Q: The target is the Streptomyces killer toxin-like beta/gamma crystallin domain-containing protein.

Target sequence: MTSMKRTTRTATTTIKAVLLTAAAVAGLALTTTPAQAANCSLGGGVYICEYGVTTQNLPNGTTQQFVVGTDSAVWTRWTSTSGSWSGWQSMGGRAASKIYIHDGRFPDGDPWTFWVLYHGSDGYAHENGRKHDGNWTGWRVVDDF

Starting minibinder sequence: MKKRRLKFNYTEEEKKELDEFLREVAEHPELQQFLSPGEKEFLKRFIKEGVPEEDYFLADIIYRDFLRRRRKYLRKKGQ

Structure prediction before any mutation:
Amino acid sequence: MTSMKRTTRTATTTIKAVLLTAAAVAGLALTTTPAQAANCSLGGGVYICEYGVTTQNLPNGTTQQFVVGTDSAVWTRWTSTSGSWSGWQSMGGRAASKIYIHDGRFPDGDPWTFWVLYHGSDGYAHENGRKHDGNWTGWRVVDDF
Amino acid sequence: MKKRRLKFNYTEEEKKELDEFLREVAEHPELQQFLSPGEKEFLKRFIKEGVPEEDYFLADIIYRDFLRRRRKYLRKKGQ
Repeated sequence: MTSMKRTTRTATTTIKAVLLTAAAVAGLALTTTPAQAANCSLGGGVYICEYGVTTQNLPNGTTQQFVVGTDSAVWTRWTSTSGSWSGWQSMGGRAASKIYIHDGRFPDGDPWTFWVLYHGSDGYAHENGRKHDGNWTGWRVVDDF
Repeated sequence: MKKRRLKFNYTEEEKKELDEFLREVAEHPELQQFLSPGEKEFLKRFIKEGVPEEDYFLADIIYRDFLRRRRKYLRKKGQ
């Protein structure tokens, strides 16, 4: 199965993920493995099931999703106003946790702005801020106030 | 302002202090002016369910942002 790396195949991942989902359903019957590092598929990408999908809704009715890829990086995609999904884009990073949303780190509480955060494999929490225009601040360690 | 790393694990004393902070803000609506909309939603969850163990770092961020915003507000009022 493919990772979320952009240089790999983008096609047919969903078909293989469907087969893996059937196997995961069988494994779910054991109920002892829900926190295992199984892989999940969404929108042609593969992500770490344990860390889930984090979703942020924007003021214009569009939606942005974040996952941790099998490369441990944060990957994101979003809808257009018509509801069509973009492709997955890497944001980089090296996450060892689910992705959190926080909106309080910009001074003015602008509903277009928010921060994504994770606990890094380096032992630090990291944040990346979405600016009003959709550009990102870049990853930084949270303790740089 | 002094930079401090955000912790992964919180002691019971630290969690108690953060819970007390959140309770104080919940009980004094005028303090909620220093919370963002998402922080107000976190506060509503706290009132209903408490802070999940894994989310205390968010409570710590909210506390630090609250202090910064309140300090800025008080400085402007003193001018």

A: All structures and binding effects here are predicted rather than measured.

Q: What comes of changing binder leucine 6 to methionine and phenylalanine 57 to glutamine?

A: Leu6, in a loop, rests on target Val142; Phe57, in helix 4, meets target Tyr100 and His119. Computed binding goes down sharply, and no reliable pose emerges. Losing the ring may be responsible, but neither mutation is isolated.

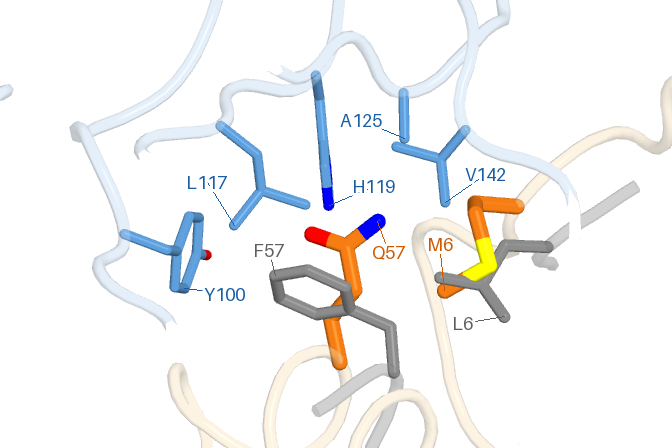
Leucine 6 to methionine and phenylalanine 57 to glutamine (old gray, new orange) near target Val142 and Tyr100 (blue). In every panel, a dashed line is a polar contact in that particular model; the text follows the consensus of the predictions, so the two can differ.

Q: And arginine 5 to asparagine with proline 37 to aspartate?

A: Arg5 lies against target Tyr124, while Pro37, in helix 3, grazes target Asp103. Computed binding holds about level, so the start remains the baseline. Both replacements keep those contacts, which may explain it.

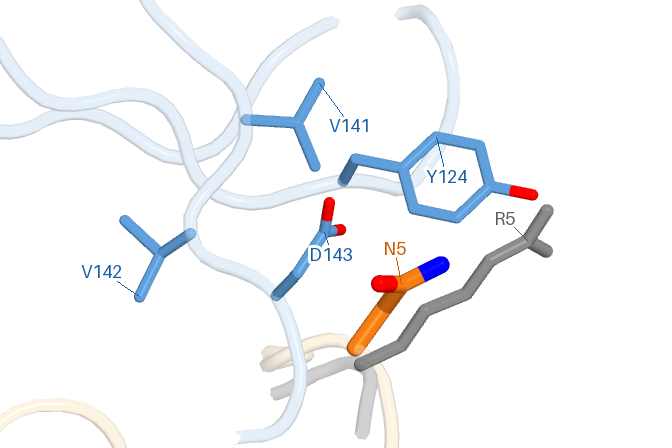
Arginine 5 to asparagine beside target Tyr124.

Q: What about arginine 4 to threonine and phenylalanine 57 to tryptophan?

A: Arg4 skims target Asp143; Phe57 sits on the target's Tyr100 and His119. There is little change in computed binding, and neither mutation is kept. Thr4 meets target Asp144 and Trp57 adds target Leu117, Tyr118 and Ala125, without evident benefit.

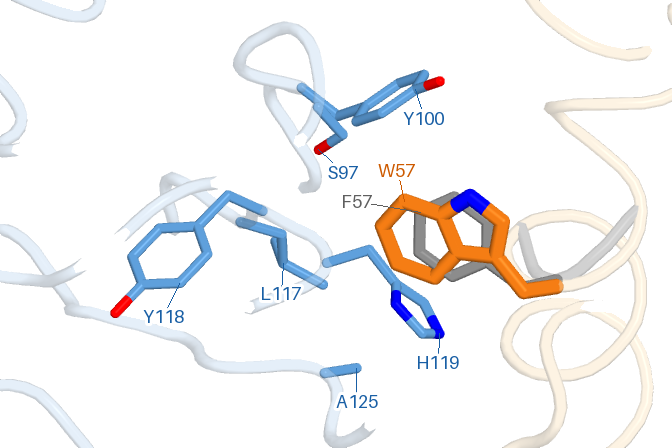
Phenylalanine 57 to tryptophan near target Tyr100 and His119, with the old binder laid onto the new pose.

Q: Aspartate 55 to phenylalanine, with phenylalanine 57 to glutamate?

A: Asp55 just reaches target Lys98 and Tyr100, beside the patch Phe57 covers. Computed binding goes far down, leaving the baseline unchanged. The pose is uncertain, but a charge probably suits that patch poorly.

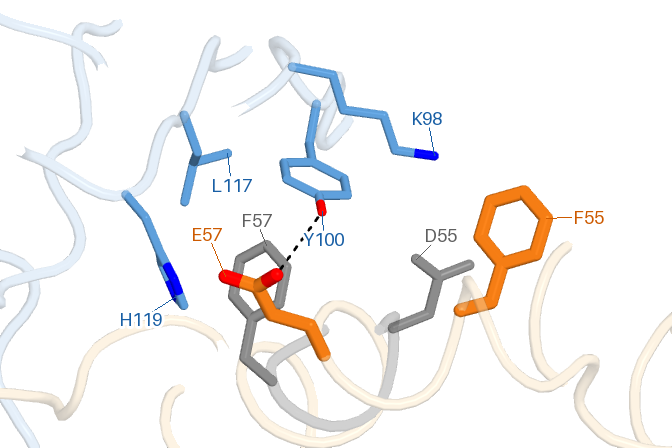
Aspartate 55 to phenylalanine and phenylalanine 57 to glutamate near target Lys98 and Tyr100.

Q: How do glycine 38 to serine and aspartate 65 to serine fare?

A: Gly38's backbone hydrogen-bonds to target Asp103; Asp65 forms a salt bridge with target Arg105 and touches target Phe145. Computed binding hardly moves, and the baseline stays. Ser38's extra bonds to Asp103, and a new bridge from binder Asp55 to target Lys98, may offset the lost bridge.

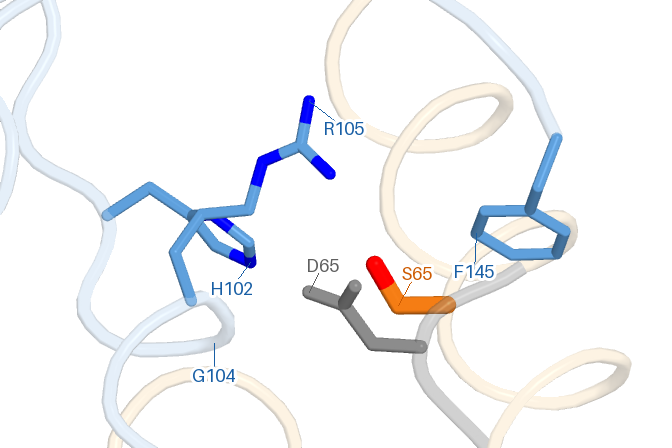
Aspartate 65 to serine near target Arg105 and Phe145.

Q: And isoleucine 61 to leucine with arginine 64 to tryptophan?

A: In helix 4, Ile61 contacts target His102 and Val142, and Arg64 target Phe145. Computed binding goes up greatly, making this variant the baseline. Leu61 meets target His102 and Arg105, while Trp64 lies against target Asp143 and Asp144. Binder Asp65 and Arg68 gain hydrogen bonds to target His102 and Gly104, respectively. The broad ring may fit that loop better, though either mutation could be responsible.

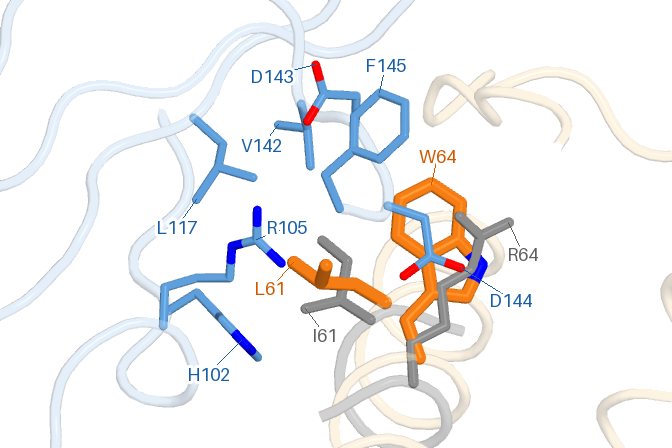
Isoleucine 61 to leucine and arginine 64 to tryptophan near target His102, Asp143 and Asp144.

Q: From there, arginine 5 to phenylalanine and tryptophan 64 to lysine?

A: Arg5 now touches target Tyr124 and Val141, and Trp64 covers the two target aspartates. Computed binding goes down steeply, so both mutations are dropped. Phe5 adds target Asp143, but Lys64 only brushes target Phe145, and binder Leu6 loses backbone bonds to target Ala125 and Val142. Position 64 may need surface coverage more than positive charge.

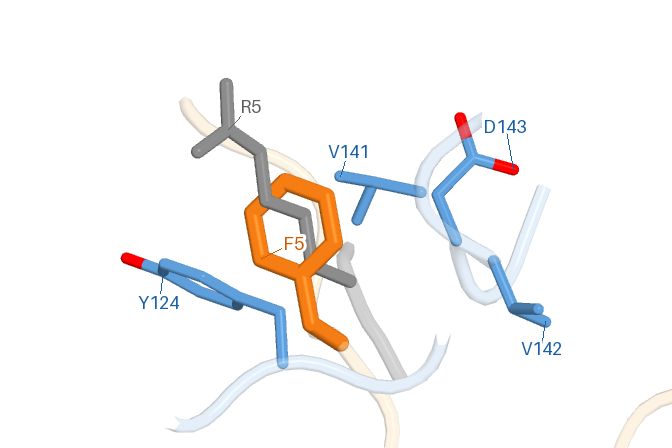
Arginine 5 to phenylalanine near target Tyr124 and Val141.

Q: What of phenylalanine 8 to leucine and phenylalanine 57 to tryptophan?

A: Loop residue Phe8 spans target His119, Gly120, Gly123 and Tyr124; Phe57 covers target Tyr100, Leu117, His119 and Ala125. The pair sends computed binding far down and is discarded. Leu8 keeps only His119, while Trp57 adds a hydrogen bond to Tyr100. Leu6's bond to target Ala125 disappears, suggesting a less well seated binder loop.

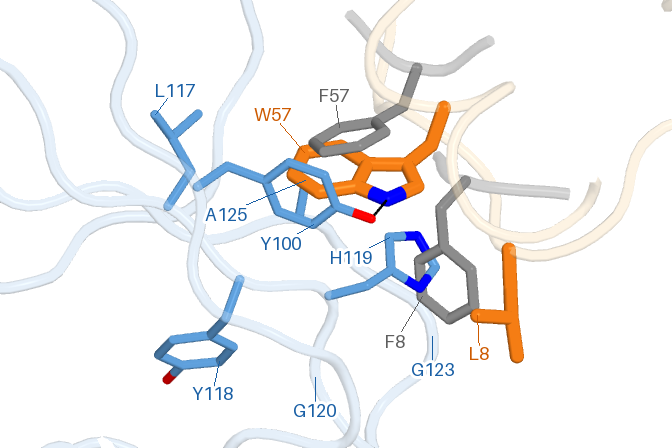
Phenylalanine 8 to leucine and phenylalanine 57 to tryptophan around target His119.

Q: Phenylalanine 57 to lysine, plus arginine 68 to aspartate?

A: Phe57 occupies that same patch; Arg68 bonds to target Gly104's backbone, near the target's like-charged Arg105. Computed binding goes down heavily, and the baseline stands. No dependable pose shows why, though charge at 57 is again a plausible cause.

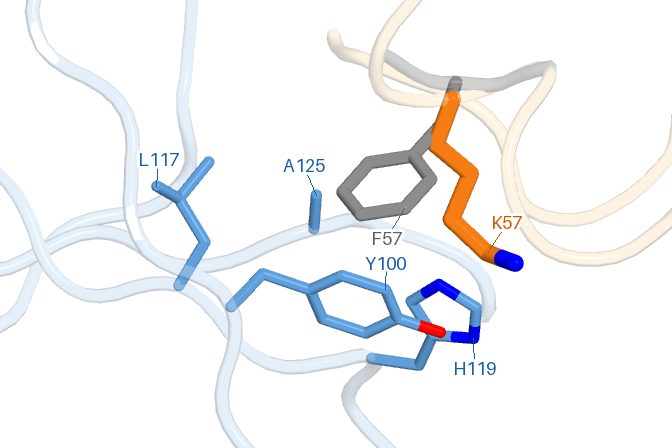
Phenylalanine 57 to lysine near target Tyr100 and Leu117, with the variant laid onto the baseline pose.

Q: And phenylalanine 57 to tryptophan with arginine 68 to lysine?

A: The starting contacts are the same. Computed binding ends up far down, so neither is kept. Lys68 finds no stable partner, Trp57 misses target Ala125, and Leu6 loses its bond there. Tryptophan, tolerated earlier, may fit this baseline less well, but it never appears alone.

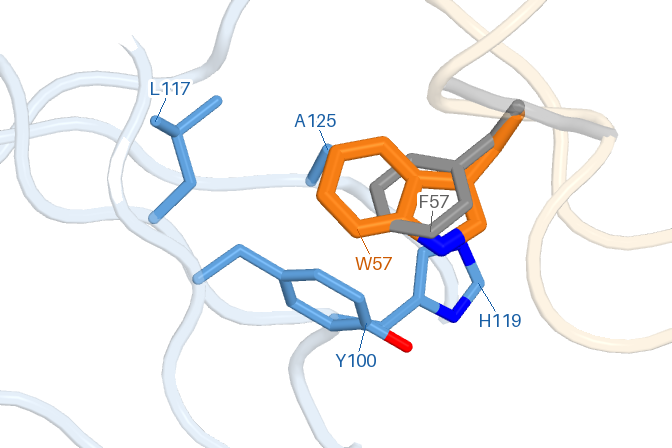
Phenylalanine 57 to tryptophan near target His119 and Ala125, with the old binder laid onto the new pose.

Q: How about proline 37 to arginine and aspartate 65 to asparagine?

A: Pro37 grazes target Asp103; Asp65 bonds to target His102 and touches target Gly104. Computed binding goes down, and the baseline holds. Arg37 reaches target Pro111 and Asn65 keeps Gly104, but both binder positions 65 and 39 lose hydrogen bonds to His102, a likely cost.

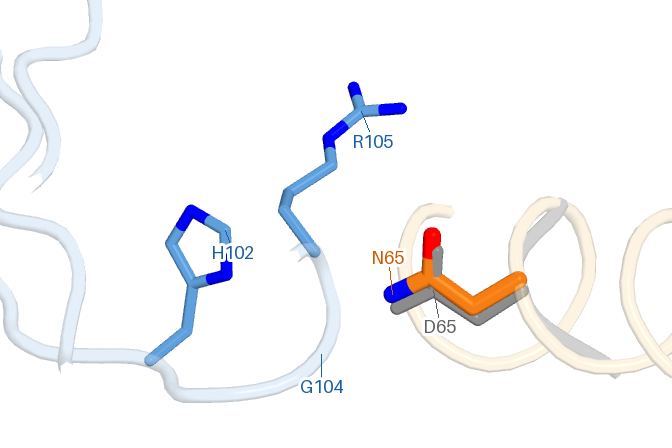
Aspartate 65 to asparagine near target His102 and Gly104.

Q: Aspartate 55 to glutamate and aspartate 65 to glutamate?

A: Asp55 scarcely reaches target Tyr100, and Asp65 holds its bond to target His102. Computed binding goes up, and this variant becomes the baseline. Glu55 rests on Tyr100 and Glu65 forms a salt bridge with target Arg105, although binder Arg68 loses its hydrogen bond. The longer acids' reach probably helps at one or both sites.

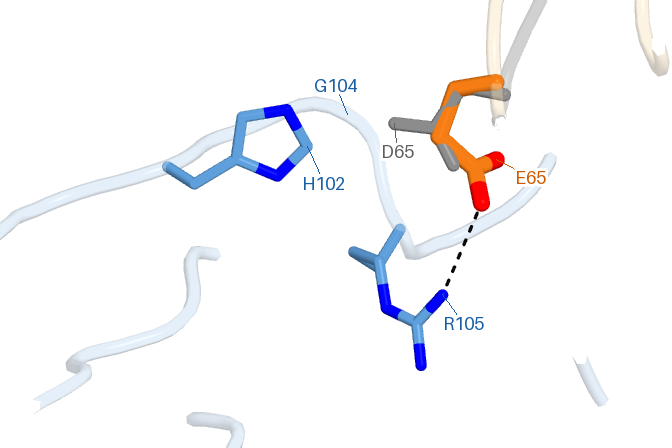
Aspartate 65 to glutamate near target His102 and Arg105.

Q: What follows from leucine 6 to methionine and tryptophan 64 to asparagine?

A: Leu6 nestles against target Ala125 and Val142, pairing backbones with both; Trp64 covers target Asp143 and Asp144. Computed binding goes down a long way, and the variant is set aside. Met6 preserves its contacts while Asn64 keeps only Asp144, which points toward the missing ring.

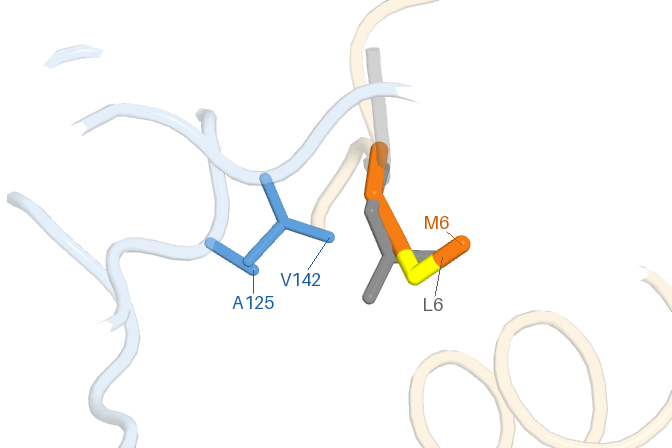
Leucine 6 to methionine beside target Ala125 and Val142.

Q: And lysine 3 to asparagine with phenylalanine 8 to glutamine?

A: Lys3 leans on target Asp143 and Phe145; Phe8 lies along the target's His119 to Tyr124 stretch. With computed binding going down, the baseline stays. Asn3 merely brushes target Asp144. Gln8 bonds to the backbone of target Gly120 and Tyr124, apparently too little to repay the lost packing.

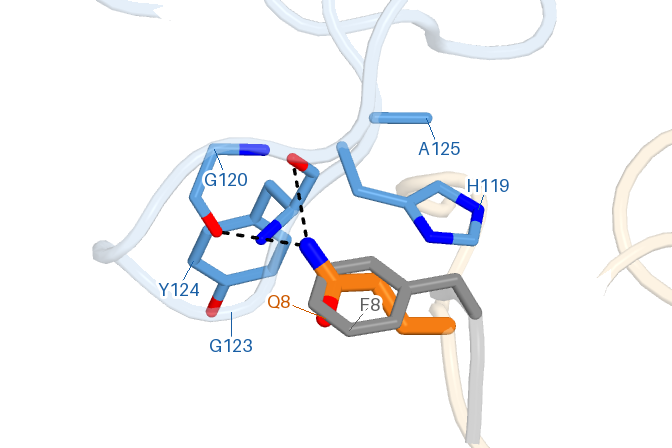
Phenylalanine 8 to glutamine near target Gly120 and Tyr124.

Q: Arginine 4 to aspartate, together with leucine 61 to tyrosine?

A: Arg4 pairs backbones with target Asp144; Leu61 contacts target His102 and Arg105. Computed binding goes down sharply, so neither carries forward. Asp4 loses the pairing. Tyr61 gains contacts, including hydrogen bonds to target Arg105 and Glu127, but the binder shifts and Trp64 leaves the target aspartates. Tyrosine's bulk or repulsion of Asp4 by that acidic loop could be the cause.

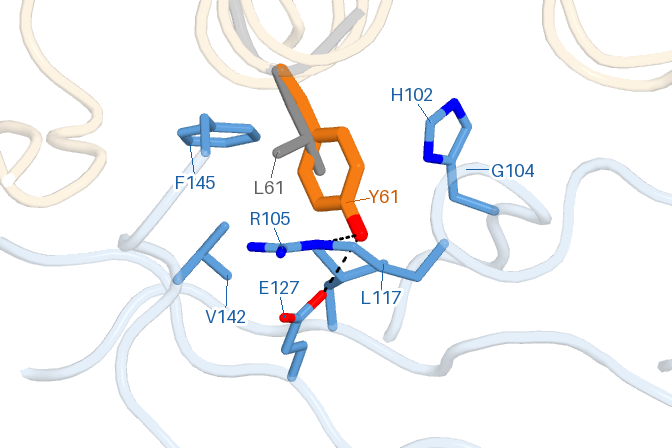
Leucine 61 to tyrosine near target Arg105 and Glu127, with the old binder laid onto the new pose.

Q: What about glutamate 39 to leucine and glutamate 55 to glutamine?

A: Glu39, in helix 3, hydrogen-bonds to target His102, and Glu55 touches target Tyr100. Computed binding goes far down, and the baseline remains. Gln55 keeps its contact, but Leu39 offers only a backbone bond to target Asp103, and binder Leu61 and Glu65 stop packing against target Arg105. Losing the histidine's polar partner may unsettle this region.

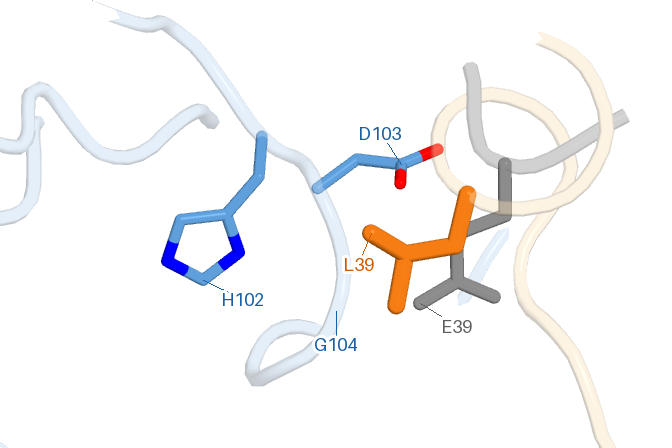
Glutamate 39 to leucine near target His102 and Asp103.

Q: Which variant ranks highest overall?

A: The one carrying isoleucine 61 to leucine, arginine 64 to tryptophan, and aspartates 55 and 65 to glutamate. Its computed binding is far above the start's, with a confidently predicted interface.

Its sequence: MKKRRLKFNYTEEEKKELDEFLREVAEHPELQQFLSPGEKEFLKRFIKEGVPEEEYFLADLIYWEFLRRRRKYLRKKGQ

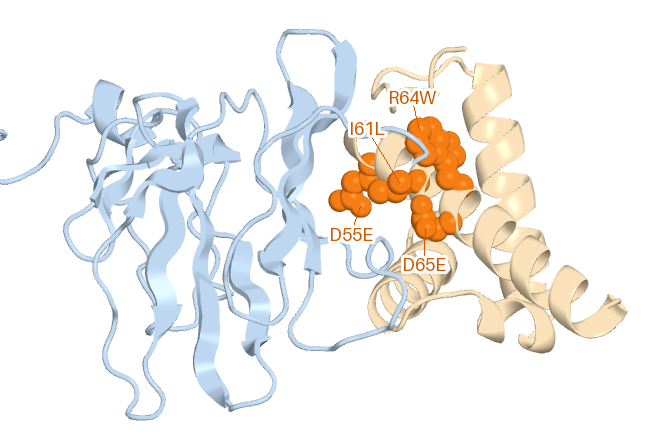
The whole complex, with the target pale blue, the binder pale orange and the mutated side chains as orange spheres.

Q: What does this target want from a binder?

A: The predictions favor a binder loop that pairs backbones with the target through Arg4 and Leu6, and phenylalanines at 8 and 57 around target His119. Along helix 4 they favor compact, nonpolar Leu61, broad Trp64 over target Asp143 and Asp144, and glutamates at 55 and 65 reaching target Tyr100 and Arg105. Binder Glu39 gives target His102 a polar partner.

Because the mutations come in pairs, each preference is an inference. The predictions disfavor charged or polar residues at 57, losing the rings at 8 or 64, tyrosine at 61 and leucine at 39, even where the replacement makes new contacts.